User: The target is a bacterial cobalamin-binding protein: MVDETLLEEFEQALLSLDRLAVKNLLTKFSSSESPIELIEKLVVPALNHIGFEWEAGRVALSQVYMSGRLCEEFVKTILPHADFKRKDQPNMAIAVLEDYHLLGKRVVYSVLRASGFELLDYGRVTVDEVVSRVKADQIDILLISVLMLPSALRIKDLKAKLNQQGIAVKLIVGGAPFRFDANLWKEVGADAMGKNASEAINIITHFMESQT

The starting minibinder is: DDDDDEEEELEFAEEMKRELEDVWEVVRDDKDPERVQRLLREVEEKIKKSPLLQRIARANRALFYLIFSVPF

The two are predicted to dock like this:
Amino acid sequence: MVDETLLEEFEQALLSLDRLAVKNLLTKFSSSESPIELIEKLVVPALNHIGFEWEAGRVALSQVYMSGRLCEEFVKTILPHADFKRKDQPNMAIAVLEDYHLLGKRVVYSVLRASGFELLDYGRVTVDEVVSRVKADQIDILLISVLMLPSALRIKDLKAKLNQQGIAVKLIVGGAPFRFDANLWKEVGADAMGKNASEAINIITHFMESQT
Amino acid sequence: DDDDDEEEELEFAEEMKRELEDVWEVVRDDKDPERVQRLLREVEEKIKKSPLLQRIARANRALFYLIFSVPF
Repeated sequence: MVDETLLEEFEQALLSLDRLAVKNLLTKFSSSESPIELIEKLVVPALNHIGFEWEAGRVALSQVYMSGRLCEEFVKTILPHADFKRKDQPNMAIAVLEDYHLLGKRVVYSVLRASGFELLDYGRVTVDEVVSRVKADQIDILLISVLMLPSALRIKDLKAKLNQQGIAVKLIVGGAPFRFDANLWKEVGADAMGKNASEAINIITHFMESQT
Repeated sequence: DDDDDEEEELEFAEEMKRELEDVWEVVRDDKDPERVQRLLREVEEKIKKSPLLQRIARANRALFYLIFSVPF
């Protein structure tokens, strides 16, 4: 069970770059919590709070960056190695659509891979490129990450072209525009919006259960 | 002009990411915390010297999401 004291200790270990303390805190609670629950209940709240502290001017940008990298390294150690025992999963890909926001995609890709999913990383693509690749690779689920509103709006064009070619692919979207406008994902024609990698996992699992 | 600002913002973010990754390699492999703190200060001083970054830091949710991608 994660409480305020544990969260404060974890944040202090991250901000001071105390690798041993971070490892020990994650290991201490991994025996009583699933790895995904630990990430969602400890790691995500700590990083979110550190981000708020940066916006408030109390934490330096370099501290926020190093905290994220430190979490990424130790999250890999507490999650199982990529387990290819996820048989019968849909064909999946992740892309950044006509945008420069590659870091967010890379983190989501890493977390999904660590959770046992196999997916293609398309990198940065145009609408026409991703339509062609989705068709060629027979993708069932496409995850799209964007940073800027104009790029998010291009998903509407992507959806229209997929429909014109009769391509049935589920679109899961995420990124800053979707966090600040709760209706935007529906407006661009996406099938779901993921706030984080854990929510993306749940959405993917839901699609797998309803697929016929 | 907002489009020009976004392009400059992204180029600066990519440069800062490269410098922060260089520091991360020292953090990951090095046991000298004073060296780590010195390197971090050097990066922070470069960030502080940019009038563009000061504007970005005050209003810039994009840089935060680029670096921390806790959201999707």

Advisor: Every structure here, and every gain, loss or tie, is a computed estimate rather than a measurement.

User: In the binder, Leu10 touches target Tyr100, Val27 grazes target Arg19, and Phe72 nestles among target residues including Val108 and Ile172. Would L10Y/V27D/F72P be preferred over the starting template?

Advisor: No, the predictions are about level, so the template stays. The binder shifts, Asp27 pairs with target Arg19, and Tyr10 and Pro72 find no lasting partners. The salt bridge may offset lost packing.

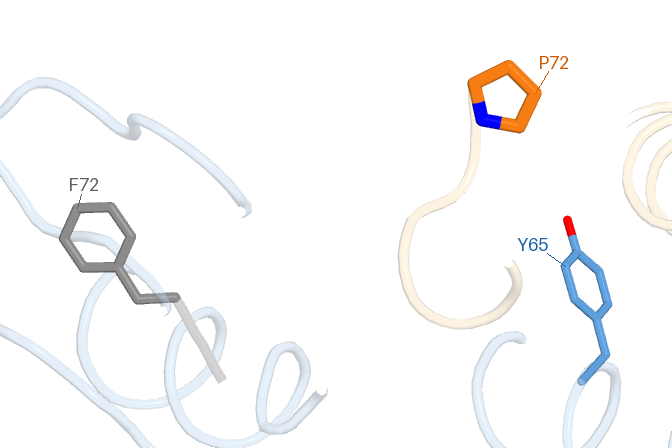
F72P near target Tyr65, with the old binder overlaid on the new pose, the old side chain gray, the new orange and target residues blue. These views use one predicted model apiece and draw its polar contacts as dashes; the description keeps to bonds found in a majority of the models.

User: Binder Arg28 brushes target Arg19, Glu44 hydrogen-bonds to target Ser62, and Leu66 touches target Leu147. Would R28A/E44H/L66M make the binder better?

Advisor: Probably not; it looks worse, with no reliable pose. Losing the carboxylate at Ser62 could matter, but no substitution is isolated.

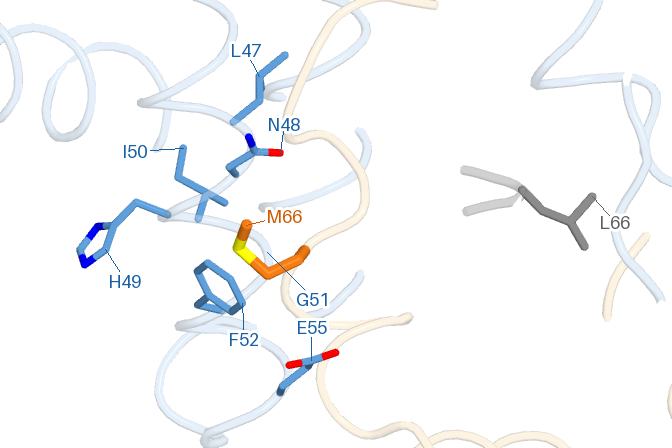
L66M overlaid on the earlier pose, near target Leu47, Phe52 and Glu55.

User: Binder Lys17 and Leu20 touch target Tyr65, Leu20 and Leu40 meet target Met66, and Phe64 meets target Trp54. Can K17R/L20I/L40A/F64Y out-bind the template?

Advisor: No, it is predicted to fall short, and its placement is uncertain. Reshaping one leucine and shortening the other may weaken packing around Met66.

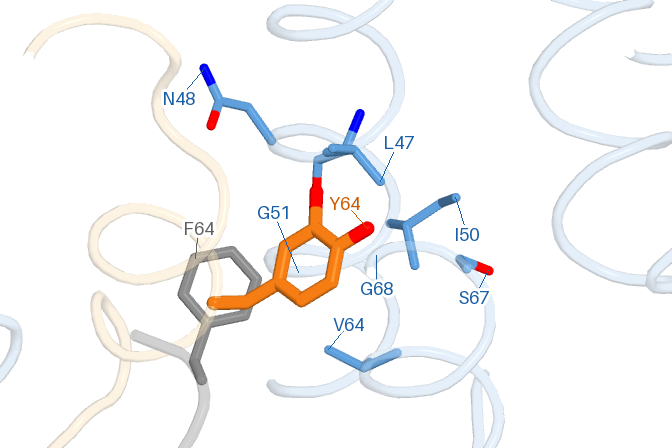
F64Y near target Leu47, Ile50 and Val64.

User: Binder Glu44 contacts target Ala60 and Ser62, while Ala62 has no steady partner. Would you expect E44D/A62K to loosen the hold?

Advisor: No, the predicted hold tightens, and this becomes the template. Asp44 keeps the hydrogen bonds to Ser62 and now packs against it, Lys62 grazes target Phe180, and binder Arg28 pairs with target Glu73. The shorter acid may fit more snugly, though either substitution could be responsible.

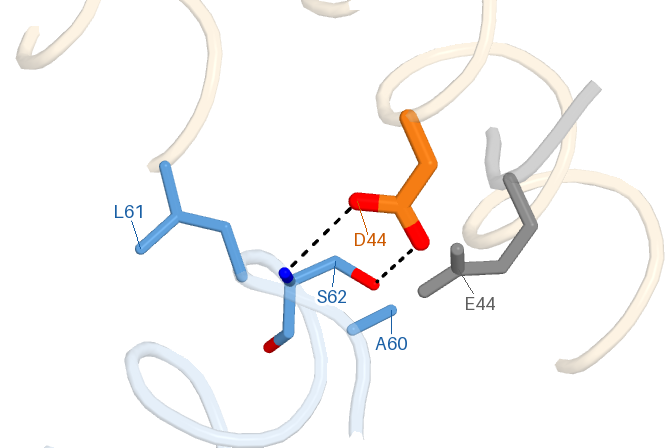
E44D beside target Ala60, Leu61 and Ser62.

User: Binder Trp24, on the first helix, lies against target Met66, Arg69 and Leu70. What happens to binding with W24E?

Advisor: It likely drops sharply, and no dependable pose emerges. Glutamate might pair with Arg69, but it presumably cannot replace a broad ring covering nonpolar surface.

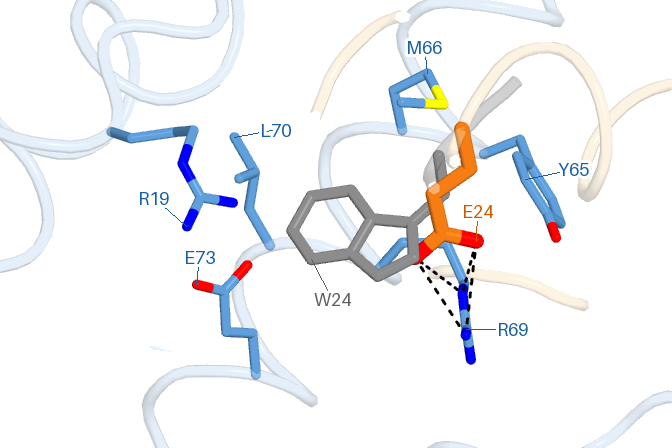
W24E near target Met66, Arg69 and Leu70.

User: Binder Glu9 grazes target Met148, Leu10 grazes target Arg124, Lys17 sits near target Arg106, and Arg61 hydrogen-bonds to target Glu55's backbone. Would E9K/L10M/K17E/R61P be preferred?

Advisor: Yes, it is predicted to bind better and becomes the template. In a shifted pose, Lys9 meets target Tyr100, Met10 packs against Arg124, and Glu17 pairs with target Lys105, though it also nears target Asp121. Pro61 has no steady contact. Reversing the charge beside a basic patch plausibly contributes.

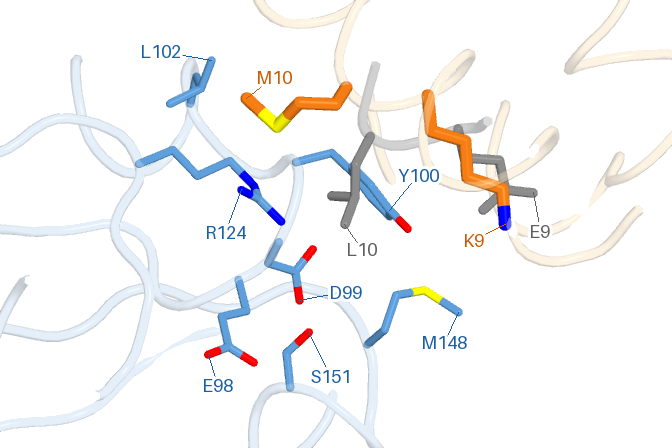
L10M and E9K near target Tyr100, Arg124 and Met148.

User: Binder Ala13 touches target Tyr100 and Leu102, Leu20 and Leu40 share target Met66, and Val70 meets target His101 and Ala176. Would A13R/L20E/L40F/V70L make the binder better?

Advisor: Probably not; it looks much worse and has no trustworthy pose. Added bulk may crowd these sites, or Glu20 may bury a charge.

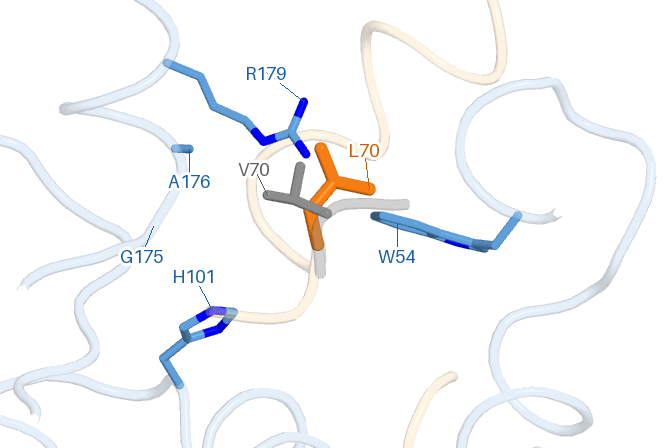
V70L near target Trp54, His101 and Ala176.

User: Binder Val27 touches target Leu17, and Ile67 grazes target Trp54 and Leu147. Binder Arg28 and Phe68 bond through their backbones to target Arg19 and Trp54, respectively. Can V27R/R28Y/I67L/F68L out-bind the template?

Advisor: No, it falls far short in the prediction, with no convincing placement. Arg27 might be repelled by Arg19, but the cause is unresolved.

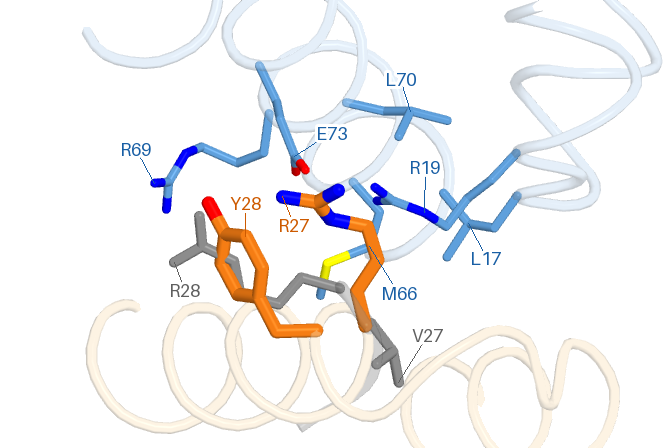
R28Y and V27R overlaid on the earlier pose, near target Leu17, Arg19 and Glu73.

User: Besides those backbone bonds, binder Phe68 rests on target Leu61. Would you expect R28L/F68V to loosen the hold?

Advisor: Yes, the modelled hold loosens. Both backbone bonds survive, but Val68 packs against Trp54 instead of Leu61. Binder Met16 and Leu20 also leave Leu61, so thinner coverage there may be the cost.

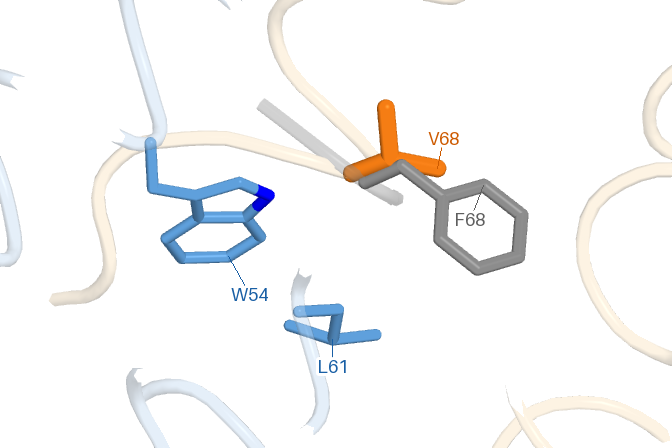
F68V beside target Trp54 and Leu61.

User: Binder Leu20 and Ile47 touch target Leu61, Asp29 sits near target Glu73, and Asp44 bonds to target Ser62. What happens with L20M/D29S/D44L/I47L?

Advisor: Binding likely falls steeply, and the pose is unreliable. Leucine's side chain cannot make Asp44's hydrogen bonds, a plausible cause among these substitutions.

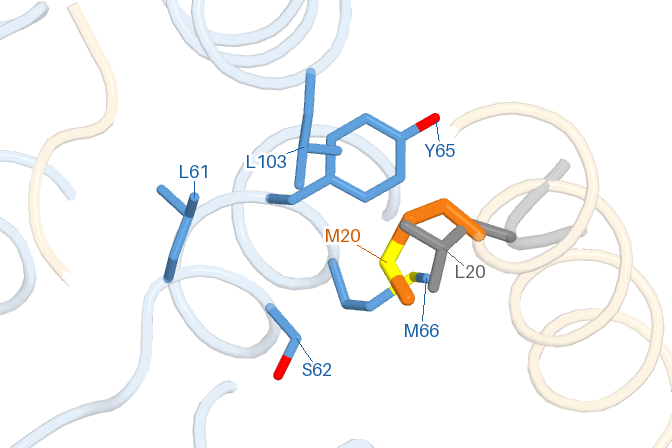
L20M near target Leu61, Tyr65 and Met66.

User: Binder Arg28 bonds to target Arg19 through its backbone. Would R28Q alone be preferred?

Advisor: No, the template is predicted to bind better. The bond remains, but the same Leu61 contacts vanish as with R28L/F68V, so position 28 may explain that loss too. Arginine may steady the helix through attraction to target Glu73, though the local contacts don't establish this.

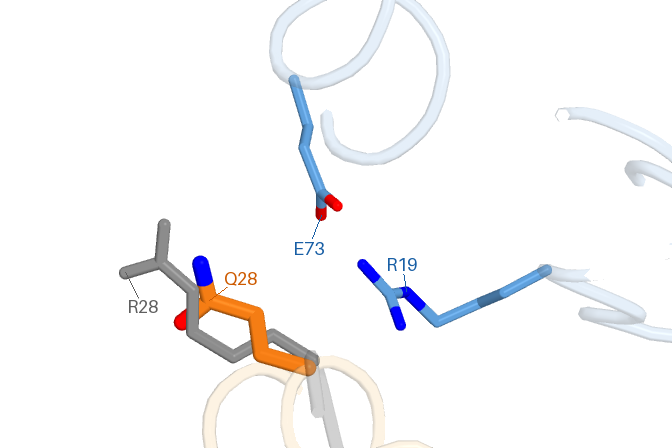
R28Q near target Arg19 and Glu73.

User: The binder's own Tyr65, in its tail loop, only brushes target Glu55. Would Y65R make the binder better?

Advisor: Probably not; it looks unchanged, so the template stays. Arg65 has no stable partner, and neighboring contacts reshuffle. The tyrosine apparently contributes little in this pose.

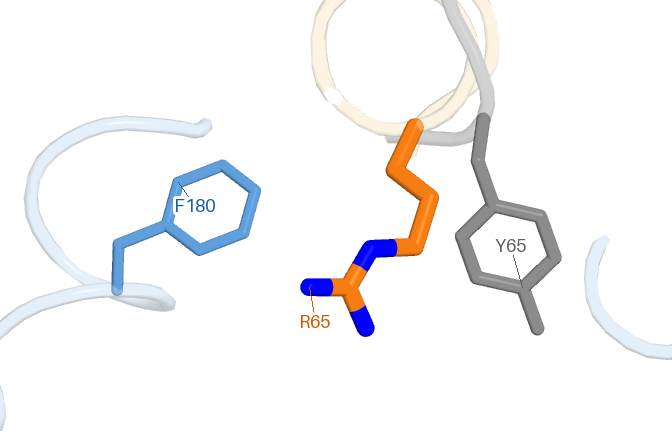
Y65R near target Phe180, with the old binder overlaid on the new pose.

User: Binder Asp3 has no steady contact, Leu20 touches target Leu61, Ser62, Tyr65 and Met66, and Ile67 grazes target Trp54 and Leu147. Can D3E/L20Y/I67D out-bind the template?

Advisor: Yes, the prediction says it can, making it the new template. Tyr20 trades Met66 for target Leu103, Glu3 stays free, and Asp67 makes only glancing contacts. Binder Tyr65 now packs against target Leu149 and Pro177. The larger ring at 20 and the resettled tail may both help.

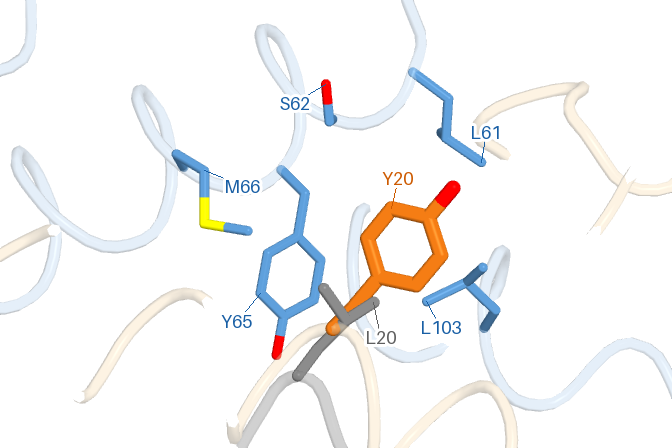
L20Y among target Leu61, Tyr65 and Leu103.

User: Binder Phe68 now touches target Leu103 and Leu147. Would you expect F68M to loosen the hold?

Advisor: No, the computed hold tightens, and this becomes the template. Met68 keeps only Leu147, but binder Glu14, Leu52 and Ile56 gain target Leu102, Tyr100 and Met148, respectively. A flexible, unbranched side chain may let the surrounding helices settle closer.

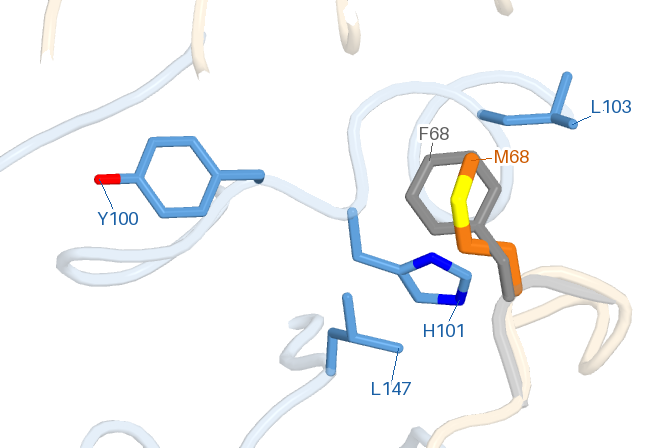
F68M near target Leu103 and Leu147.

User: Binder Tyr65 now lies against target Leu149, Pro177 and Phe180. What happens with Y65R on this template?

Advisor: Binding likely goes down heavily. Arg65 retains only Phe180, and binder Leu52, Leu63 and Val70 lose contacts. The earlier neutral substitution is probably costly now because the ring has acquired a nonpolar patch to cover.

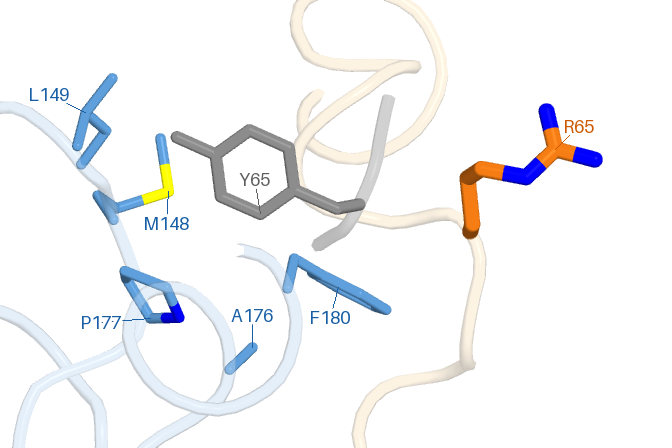
Y65R near target Leu149, Pro177 and Phe180.

User: Binder Arg28 pairs with target Glu73, Ile56 and Leu63 touch target Met148, and Val70 fits against target Trp54, Gly175 and Ala176. Would R28K/I56F/L63S/V70F be preferred?

Advisor: No, the template is predicted to bind far better. Lys28 lacks the salt bridge, Phe56 moves to target Tyr100, Ser63 makes only light contact, and Phe70 loses Gly175, Ala176 and its backbone bond to target His101. Any of these could contribute.

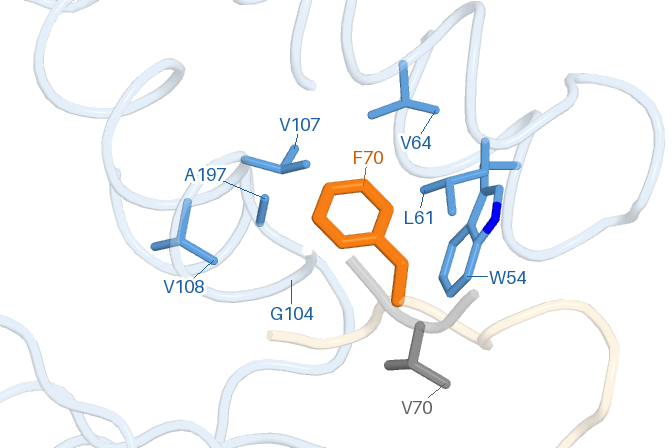
V70F near target Trp54, Val107 and Val108.

User: Which design is best overall?

Advisor: The template carrying D3E/E9K/L10M/K17E/L20Y/E44D/R61P/A62K/I67D/F68M, which has a confidently modelled interface and is predicted to bind far better than the start: DDEDDEEEKMEFAEEMEREYEDVWEVVRDDKDPERVQRLLREVDEKIKKSPLLQRIARANPKLFYLDMSVPF

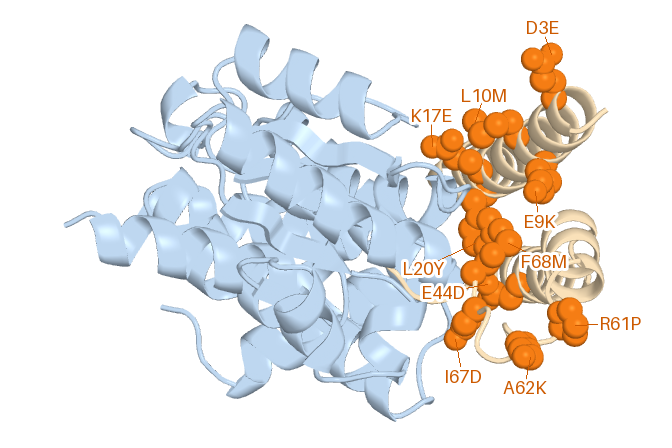
The final complex, with the target pale blue, the binder pale orange and substituted side chains as orange spheres.

User: What does this target want from a binder?

Advisor: The predictions favor a helix and a tail covering nonpolar patches, edged by polar contacts. Single substitutions give the clearest support for binder Trp24 over target Met66 and Leu70, Arg28 near target Glu73, flexible Met68 on target Leu147, and binder Tyr65 once it reaches target Leu149 and Pro177.

Combined substitutions less directly favor a ring at binder position 20 by target Leu61, a short acid at 44 for target Ser62, an acid at 17 near target Lys105 and Arg106, and compact valine at 70. Binder Phe72 packs against the target's strands, although an early variant ties without it.

The predictions argue against replacing the packed rings at 24 and 65 with charged side chains or exchanging Arg28 for glutamine and, more tentatively, against removing the acid at 44 or enlarging Val70.